Q: The target is an XRE family transcriptional regulator from Empedobacter, possibly just one domain: MKYEKITNKEEATQAVLQIRQDINNYTNDTELAKDLKMAKLTLYKRLAFSDWKAHEINTLNELLNSFNEKV

The starting binder is a nanobody, numbered sequentially rather than by an antibody scheme: QVQLQESGGGLVMTGGSLRLSCAVSGRTSSVNAVAWFRQAPGKEREFVSGMVLEYELTYSADSVKDRFTISRDKTKNTVYLQMNSLKPEDTAVYYCAARVSKILTGLRKPSNMDYWGQGTQVTVSS

In silico complex, binder last:
Amino acid sequence: MKYEKITNKEEATQAVLQIRQDINNYTNDTELAKDLKMAKLTLYKRLAFSDWKAHEINTLNELLNSFNEKV
Amino acid sequence: QVQLQESGGGLVMTGGSLRLSCAVSGRTSSVNAVAWFRQAPGKEREFVSGMVLEYELTYSADSVKDRFTISRDKTKNTVYLQMNSLKPEDTAVYYCAARVSKILTGLRKPSNMDYWGQGTQVTVSS
């Protein structure tokens, strides 16, 4: 499964929702927030309002690249 | 069902302040988020400020973030929008909207809101 590079805040929200749907990626939001290097409540705020910061988009793209590199 | 009623709009001079109220009634415990939108003549309805009620997580649009503050009075089931340093470009009909779903994503999109108030006019004169 390949994830496209995200380029804006709306794409970031959709990418995270897609990652959450794949049960093989994470079992809960605490694990996901940890890999995104943010507090769980920060993650919830980002999902609610799509107010992602540039460095968070960069972190998310690094995470997506790691998923794309798996065999 | 959920009903929303805005109040507090009116005419104000540039630089002035208003506080809008959104009274929430009906099945108030089902409401998980409240957001304010505004619509100027000839424009699409745009997000102004919103709150996820359980954690009071808030966000305001960049154009208003230093001037507008969203808050709530839990005991009155009322959400407020404090609008300071008003400008003529803030002139619009202001709506409050509620999300009852536990899926609290995309709160800046009008299409994700489940209930709407009737709107209150805010006019800022120079």

How does it sit?

A: All structures and binding effects here are predictions, not laboratory measurements. Binder Phe47, Val52, Tyr59, Leu107 and Arg108 surround target Phe49. In CDR2, Tyr55 and Leu57 cover target Leu41, Tyr44 and Lys45. In CDR3, Thr105 rests against target Leu17 and Leu47, while the backbone at 106 and 107 hydrogen-bonds to the backbone around target Leu47 and Ala48.

Q: Binder Leu104 only grazes target Leu47 and Ala48. Give me a call on p.Leu104Ala: keep, cut, or indifferent?

A: Keep; predicted binding improves, and this becomes the parent sequence. Alanine grazes the same residues, and binder Tyr55 gains contact with target Tyr44. The local contacts don't explain the improvement.

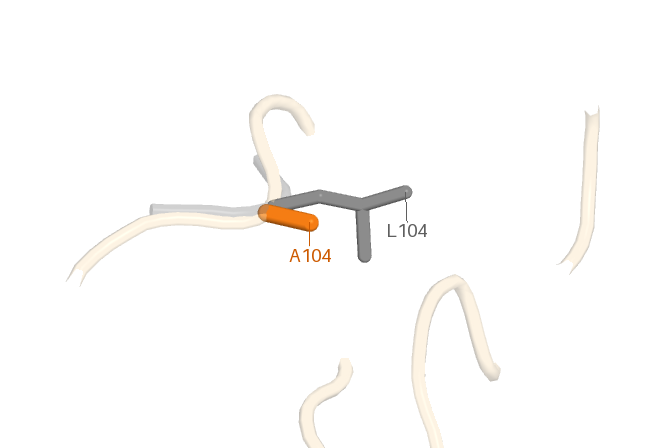
The p.Leu104Ala site, old side chain gray and new orange, with no target residue (blue in these close-ups) near enough to draw. Throughout, dashed lines are the polar contacts of just the one model drawn; some don't hold up in repeat predictions, and the text doesn't count them.

Q: Binder Arg108 lies against target Phe49. What's the likely effect of p.Arg108Tyr?

A: Likely a large loss in binding. The variant has no reliable pose, so the cause is unclear, and arginine stays.

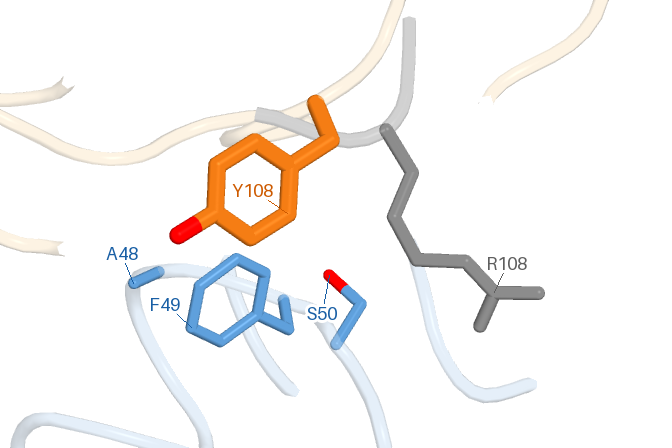
p.Arg108Tyr overlaid on the parent's pose, near target Ala48, Phe49 and Ser50.

Q: Binder Tyr59 contacts target Phe49 and Asp51. Does p.Tyr59His weaken the hold?

A: No, the predicted hold is about the same. Histidine meets both residues, so a smaller ring seems sufficient. The parent sequence is unchanged.

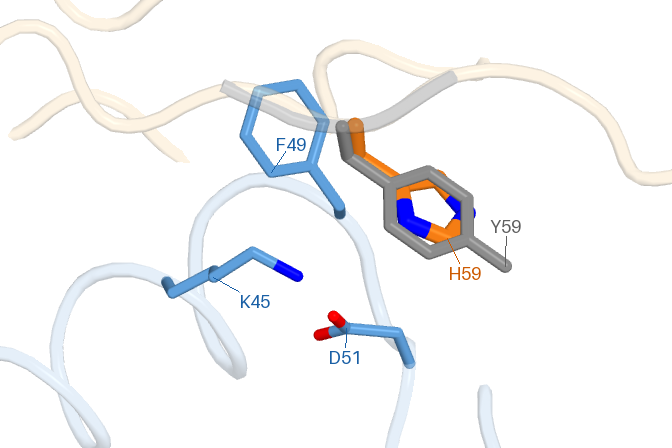
p.Tyr59His beside target Lys45, Phe49 and Asp51.

Q: Binder Ile103 brushes target Arg20, and Ala104 brushes target Leu47 and Ala48. Keep or cut p.Ile103Val + p.Ala104His?

A: Cut; predicted binding worsens. Valine makes no stable contact. His104 gains a backbone hydrogen bond with target Ala48, but binder Gly106 loses its bond with target Leu47. The pair may shift the loop.

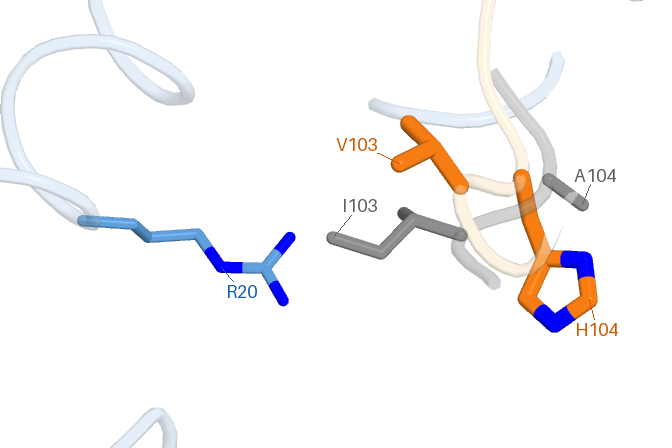
p.Ile103Val + p.Ala104His, with target Arg20.

Q: Binder Gly106 pairs with the backbone of target Leu47 and Ala48. What should I expect from p.Gly106Phe?

A: Likely a gain in binding, making this the parent sequence. The backbone bonds persist, and the ring settles against target Thr13, Gln14 and Leu17, probably burying helix surface that glycine leaves uncovered.

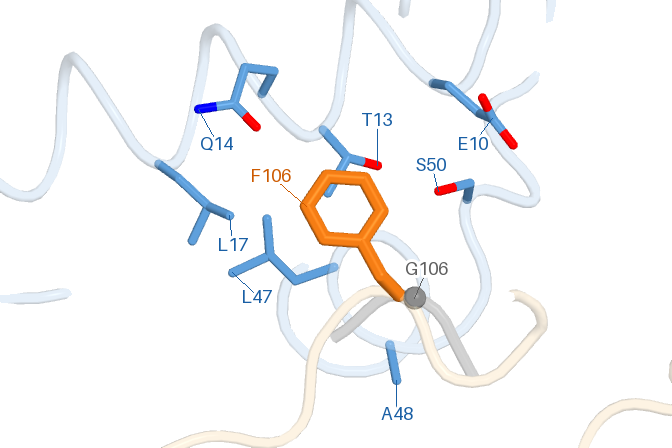
p.Gly106Phe among target Thr13, Gln14, Leu17, Leu47 and Ala48.

Q: Binder Tyr59 meets target Phe49 and Asp51, while Arg108 touches Phe49 and hydrogen-bonds to its backbone. Does p.Tyr59His + p.Arg108Tyr loosen the hold?

A: No, the predicted hold becomes firmer, and both join the parent sequence. His59 keeps the same partners. Tyr108 lies against target Phe49 and Ser50, hydrogen-bonding to the serine. Binder Phe106 also reaches target Glu10, while Ile103 loses contact with target Tyr44. Neither substitution helps alone in the earlier background, so the gain may depend on their pairing or on Phe106.

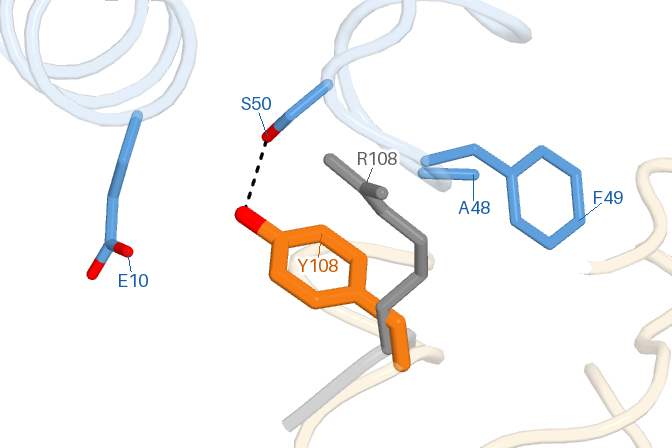
p.Arg108Tyr with target Glu10, Ala48, Phe49 and Ser50.

Q: Binder Leu57 rests on target Tyr44 and Lys45, and Thr105 on target Leu17 and Leu47. Your call on p.Leu57Phe + p.Thr105Trp?

A: Cut; predicted binding worsens sharply. Phe57 adds target Leu41 and Trp105 adds target Arg20, but binder Tyr55 leaves target Tyr44. Either larger ring could disturb the fit despite touching more.

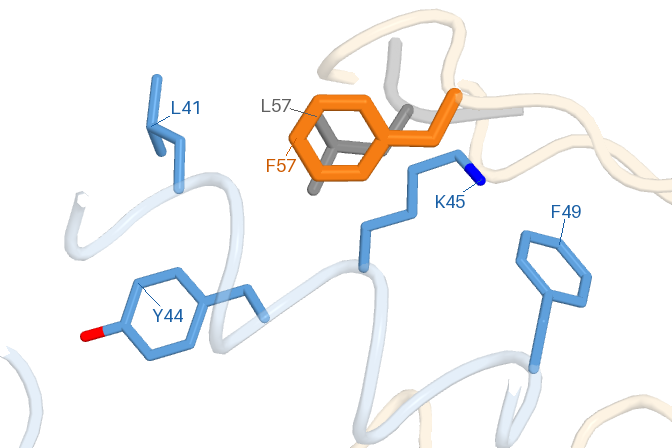
p.Leu57Phe near target Leu41, Tyr44, Lys45 and Phe49.

Q: Binder Phe106 covers target Glu10, Thr13, Gln14 and Leu17. What's the likely effect of p.Phe106Asn?

A: Likely a large loss in binding, so phenylalanine stays. Asparagine keeps the backbone bonds and hydrogen-bonds to target Ser50, but gives up the helix packing. The polar bond apparently cannot replace that buried surface.

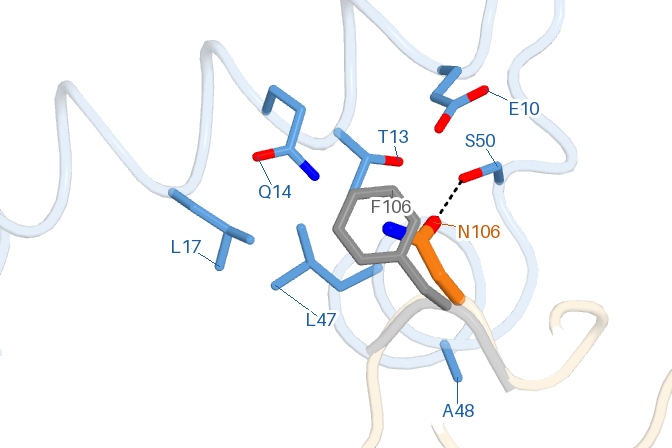
p.Phe106Asn with target Glu10, Thr13, Gln14, Leu17 and Ser50.

Q: Binder Ile103 skims target Arg20 and Leu47; Tyr108 contacts target Phe49 and bonds to Ser50. Does p.Ile103Trp + p.Tyr108Gln reduce the hold?

A: Yes, the predicted hold is reduced, and both are dropped. Tryptophan lies against target Arg20 and Tyr44, while glutamine retains only target Phe49. Either could be responsible.

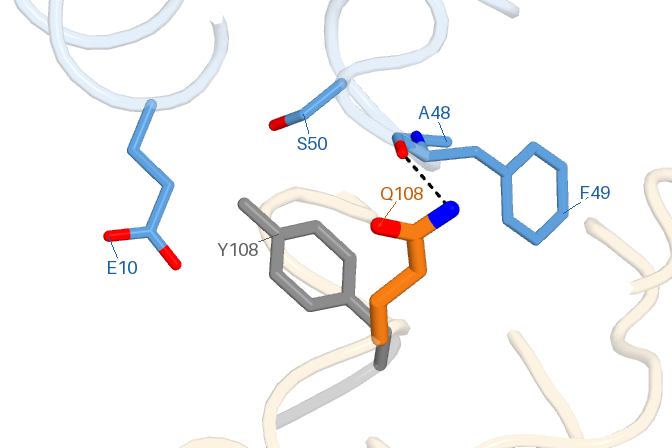
p.Tyr108Gln near target Glu10, Ala48, Phe49 and Ser50.

Q: Binder Phe106 spans the helix from target Glu10 to Leu17, and Tyr108 meets target Phe49 and Ser50. Keep or cut p.Phe106Val + p.Tyr108His?

A: Cut; predicted binding falls steeply. Valine retains only the backbone bonds, and histidine merely skims the target. Lost helix packing is a plausible cause, though both positions change.

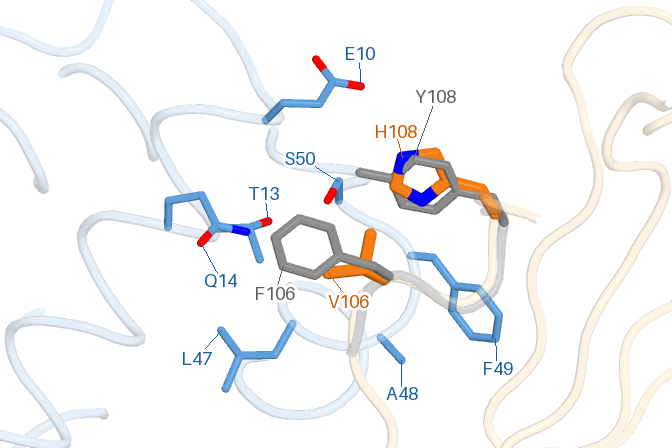
p.Phe106Val + p.Tyr108His with target Glu10, Thr13, Gln14, Phe49 and Ser50.

Q: Binder Gly50 has only a glancing contact with target Phe49. What might p.Gly50Leu do?

A: Likely a large loss in binding, so glycine stays. Leucine presses against target Phe49, and binder Leu57 and Tyr108 gain contacts with target Leu41 and Glu10, respectively. But binder Phe47 loses target Phe49, Leu57 loses target Tyr44, and Phe106 loses target Leu17. The side chain seems to push the interface out of alignment.

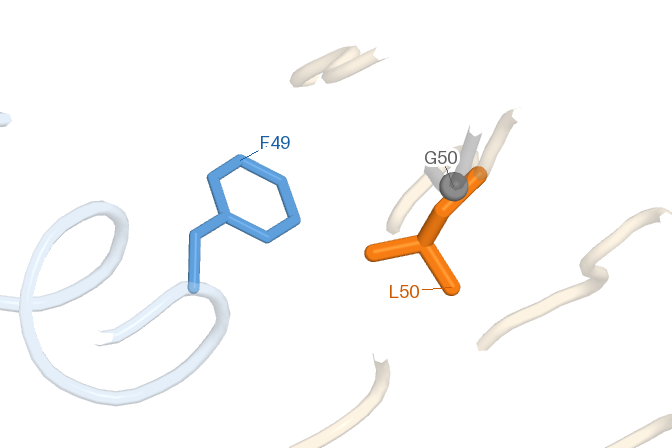
p.Gly50Leu beside target Phe49.

Q: Back at binder Phe106, lying across target Glu10, Thr13, Gln14 and Leu17, does p.Phe106Ser weaken the hold?

A: Yes, the predicted hold is greatly reduced, and serine is rejected. No dependable pose emerges, but a small polar side chain presumably cannot cover that helix.

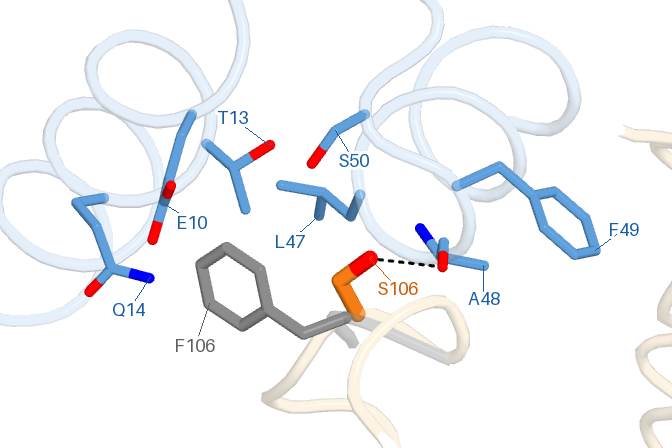
p.Phe106Ser with target Glu10, Thr13, Gln14, Leu47 and Ala48.

Q: Binder Leu57 sits on target Tyr44 and Lys45. Keep, cut, or indifferent on p.Leu57Met?

A: Cut; predicted binding worsens greatly, and the pose is uncertain. Methionine is also hydrophobic, so leucine's branched shape may matter, though no contacts confirm this.

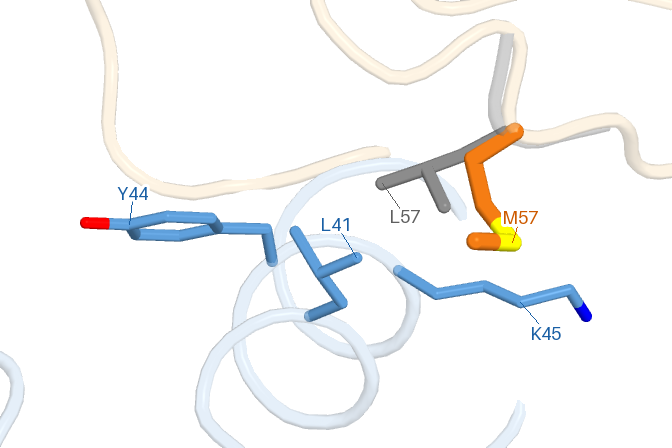
p.Leu57Met overlaid on the parent's pose, near target Leu41, Tyr44 and Lys45.

Q: Binder Ala104 grazes target Tyr44, Leu47 and Ala48. Binder Leu107 contacts target Ala48 and Phe49, with a backbone bond to Ala48. What's the likely effect of p.Ala104Leu + p.Leu107Ile?

A: Likely a large loss in binding; neither is kept. The contacts hardly change and don't explain it. Isoleucine branches nearer the backbone and might strain the loop, but its effect isn't isolated.

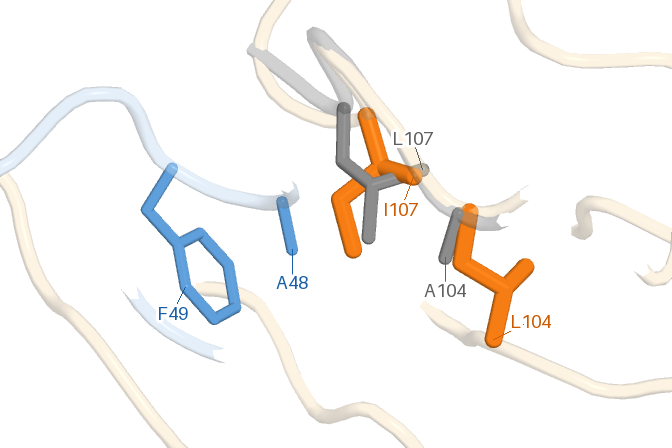
p.Ala104Leu + p.Leu107Ile with target Ala48 and Phe49.

Q: Binder Tyr108 touches target Phe49 and hydrogen-bonds to target Ser50. Does p.Tyr108Thr reduce the hold?

A: No, the predicted hold is essentially unaffected, and tyrosine stays. Threonine touches only target Phe49, while binder Thr58 gains a backbone hydrogen bond to target Lys45. The ring and its bond to Ser50 appear replaceable.

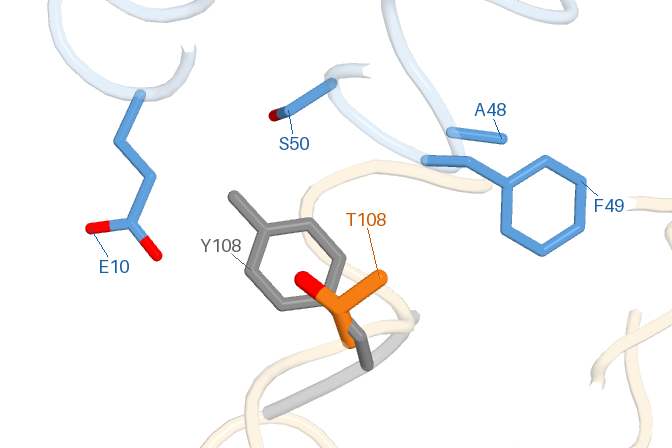
p.Tyr108Thr near target Glu10, Ala48, Phe49 and Ser50.

Q: Binder Ile103 brushes target Arg20 and Leu47, and Ala104 brushes target Tyr44, Leu47 and Ala48. Your call on p.Ile103Asn + p.Ala104Leu?

A: Keep; predicted binding improves, giving a new parent sequence. Asparagine has no lasting target contact, leucine only grazes target Leu47 and Ala48, and binder Thr58 gains the backbone bond to target Lys45. The benefit may be indirect, through loop shape. With leucine restored, the earlier preference for alanine looks dependent on context.

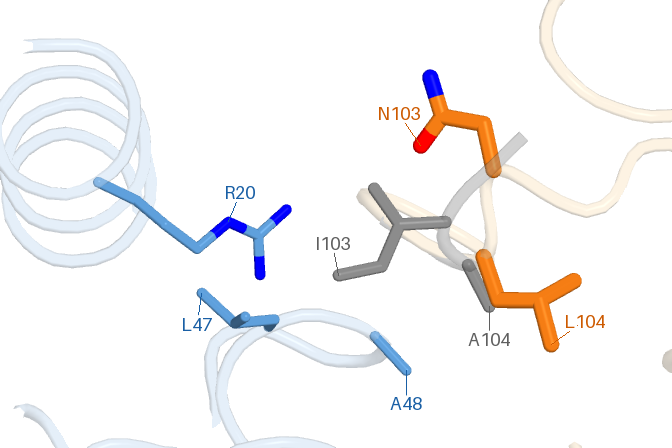
p.Ile103Asn + p.Ala104Leu with target Arg20, Leu47 and Ala48.

Q: Binder Phe106 still covers target Glu10, Thr13, Gln14 and Leu17. What do you expect from p.Phe106Ile?

A: Likely a loss in binding, so phenylalanine stays. Isoleucine keeps the backbone bonds but reaches only Thr13 on that helix. Binder Tyr108 gains target Ala48, while Lys109 loses a salt bridge with target Glu10. Hydrophobicity without the ring's reach seems insufficient.

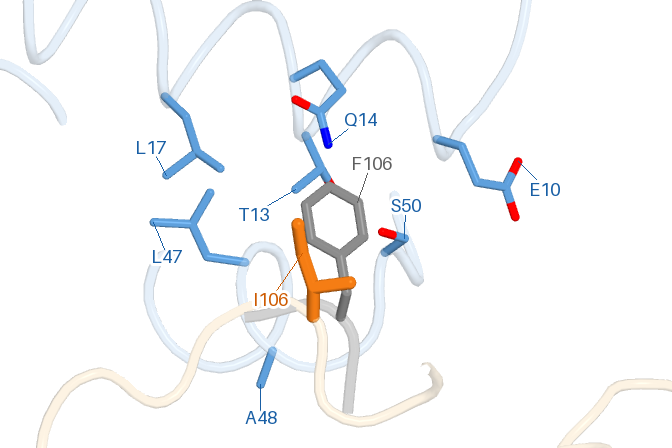
p.Phe106Ile with target Glu10, Thr13, Gln14 and Leu17.

Q: Binder Leu57 rests against target Tyr44 and Lys45, and Leu104 skims target Leu47 and Ala48. Does p.Leu57Asp + p.Leu104Ser loosen the hold?

A: Yes, the predicted hold is much weaker, with no trustworthy pose, and both are discarded. Burying a charge where leucine sits against target Tyr44 could be costly, although serine may contribute.

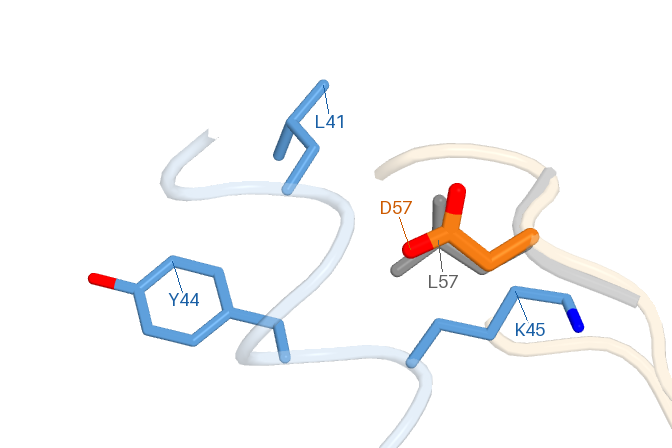
p.Leu57Asp overlaid on the parent's pose, near target Leu41, Tyr44 and Lys45.

Q: Binder Gly50 just grazes target Phe49. Keep, cut, or indifferent on p.Gly50Tyr?

A: Cut; predicted binding worsens sharply. Tyrosine meets target Ala48 and Phe49, and binder Thr105 and Tyr108 pick up contacts. However, binder Val52, Thr58 and His59 lose target Phe49, Lys45 and Asp51, respectively. As with leucine, the added bulk probably displaces neighbors.

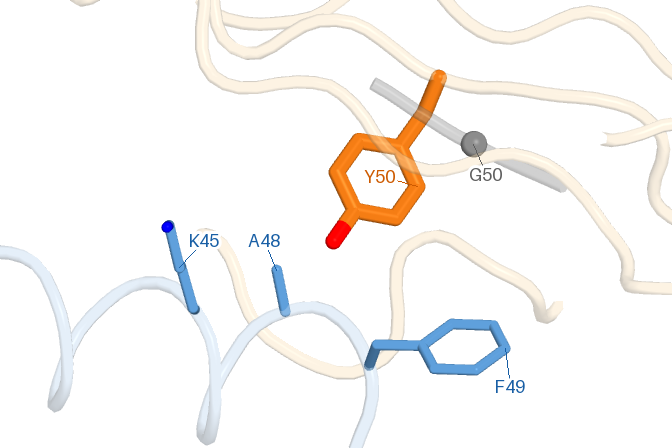
p.Gly50Tyr with target Lys45, Ala48 and Phe49.

Q: Which design is best overall?

A: The one carrying p.Tyr59His + p.Ile103Asn + p.Gly106Phe + p.Arg108Tyr, with position 104 back at leucine. It has a confidently modelled interface and is predicted to bind far better than the start: QVQLQESGGGLVMTGGSLRLSCAVSGRTSSVNAVAWFRQAPGKEREFVSGMVLEYELTHSADSVKDRFTISRDKTKNTVYLQMNSLKPEDTAVYYCAARVSKNLTFLYKPSNMDYWGQGTQVTVSS

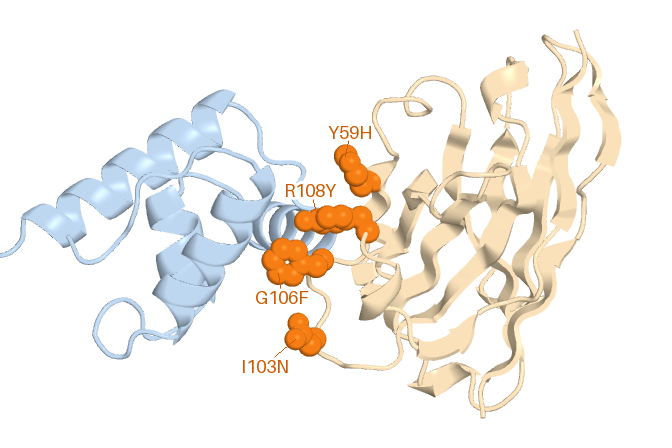
The final complex, target pale blue and binder pale orange, with side chains that differ from the start as orange spheres.

Q: What does this target want from a binder?

A: The predictions favor phenylalanine at binder 106, covering target Glu10, Thr13, Gln14 and Leu17 while its backbone pairs with target Leu47 and Ala48. They favor surrounding target Phe49 with binder Phe47, Val52, Leu107 and a ring at 59, with glycine at 50 leaving room. Leucine is preferred at binder 57, against target Tyr44 and Lys45. Binder Tyr55 and Thr105 add packing, and Thr58 and Lys109 add polar links to target Lys45 and Glu10. Binder 108 accepts tyrosine or threonine in the later background, while 103 and 104 need no close contact.

The predictions argue against bulk at binder 50, smaller or polar side chains at 106, and assuming that a similar hydrophobic residue can replace Leu57. Extra contacts appear to help only when the existing fit survives.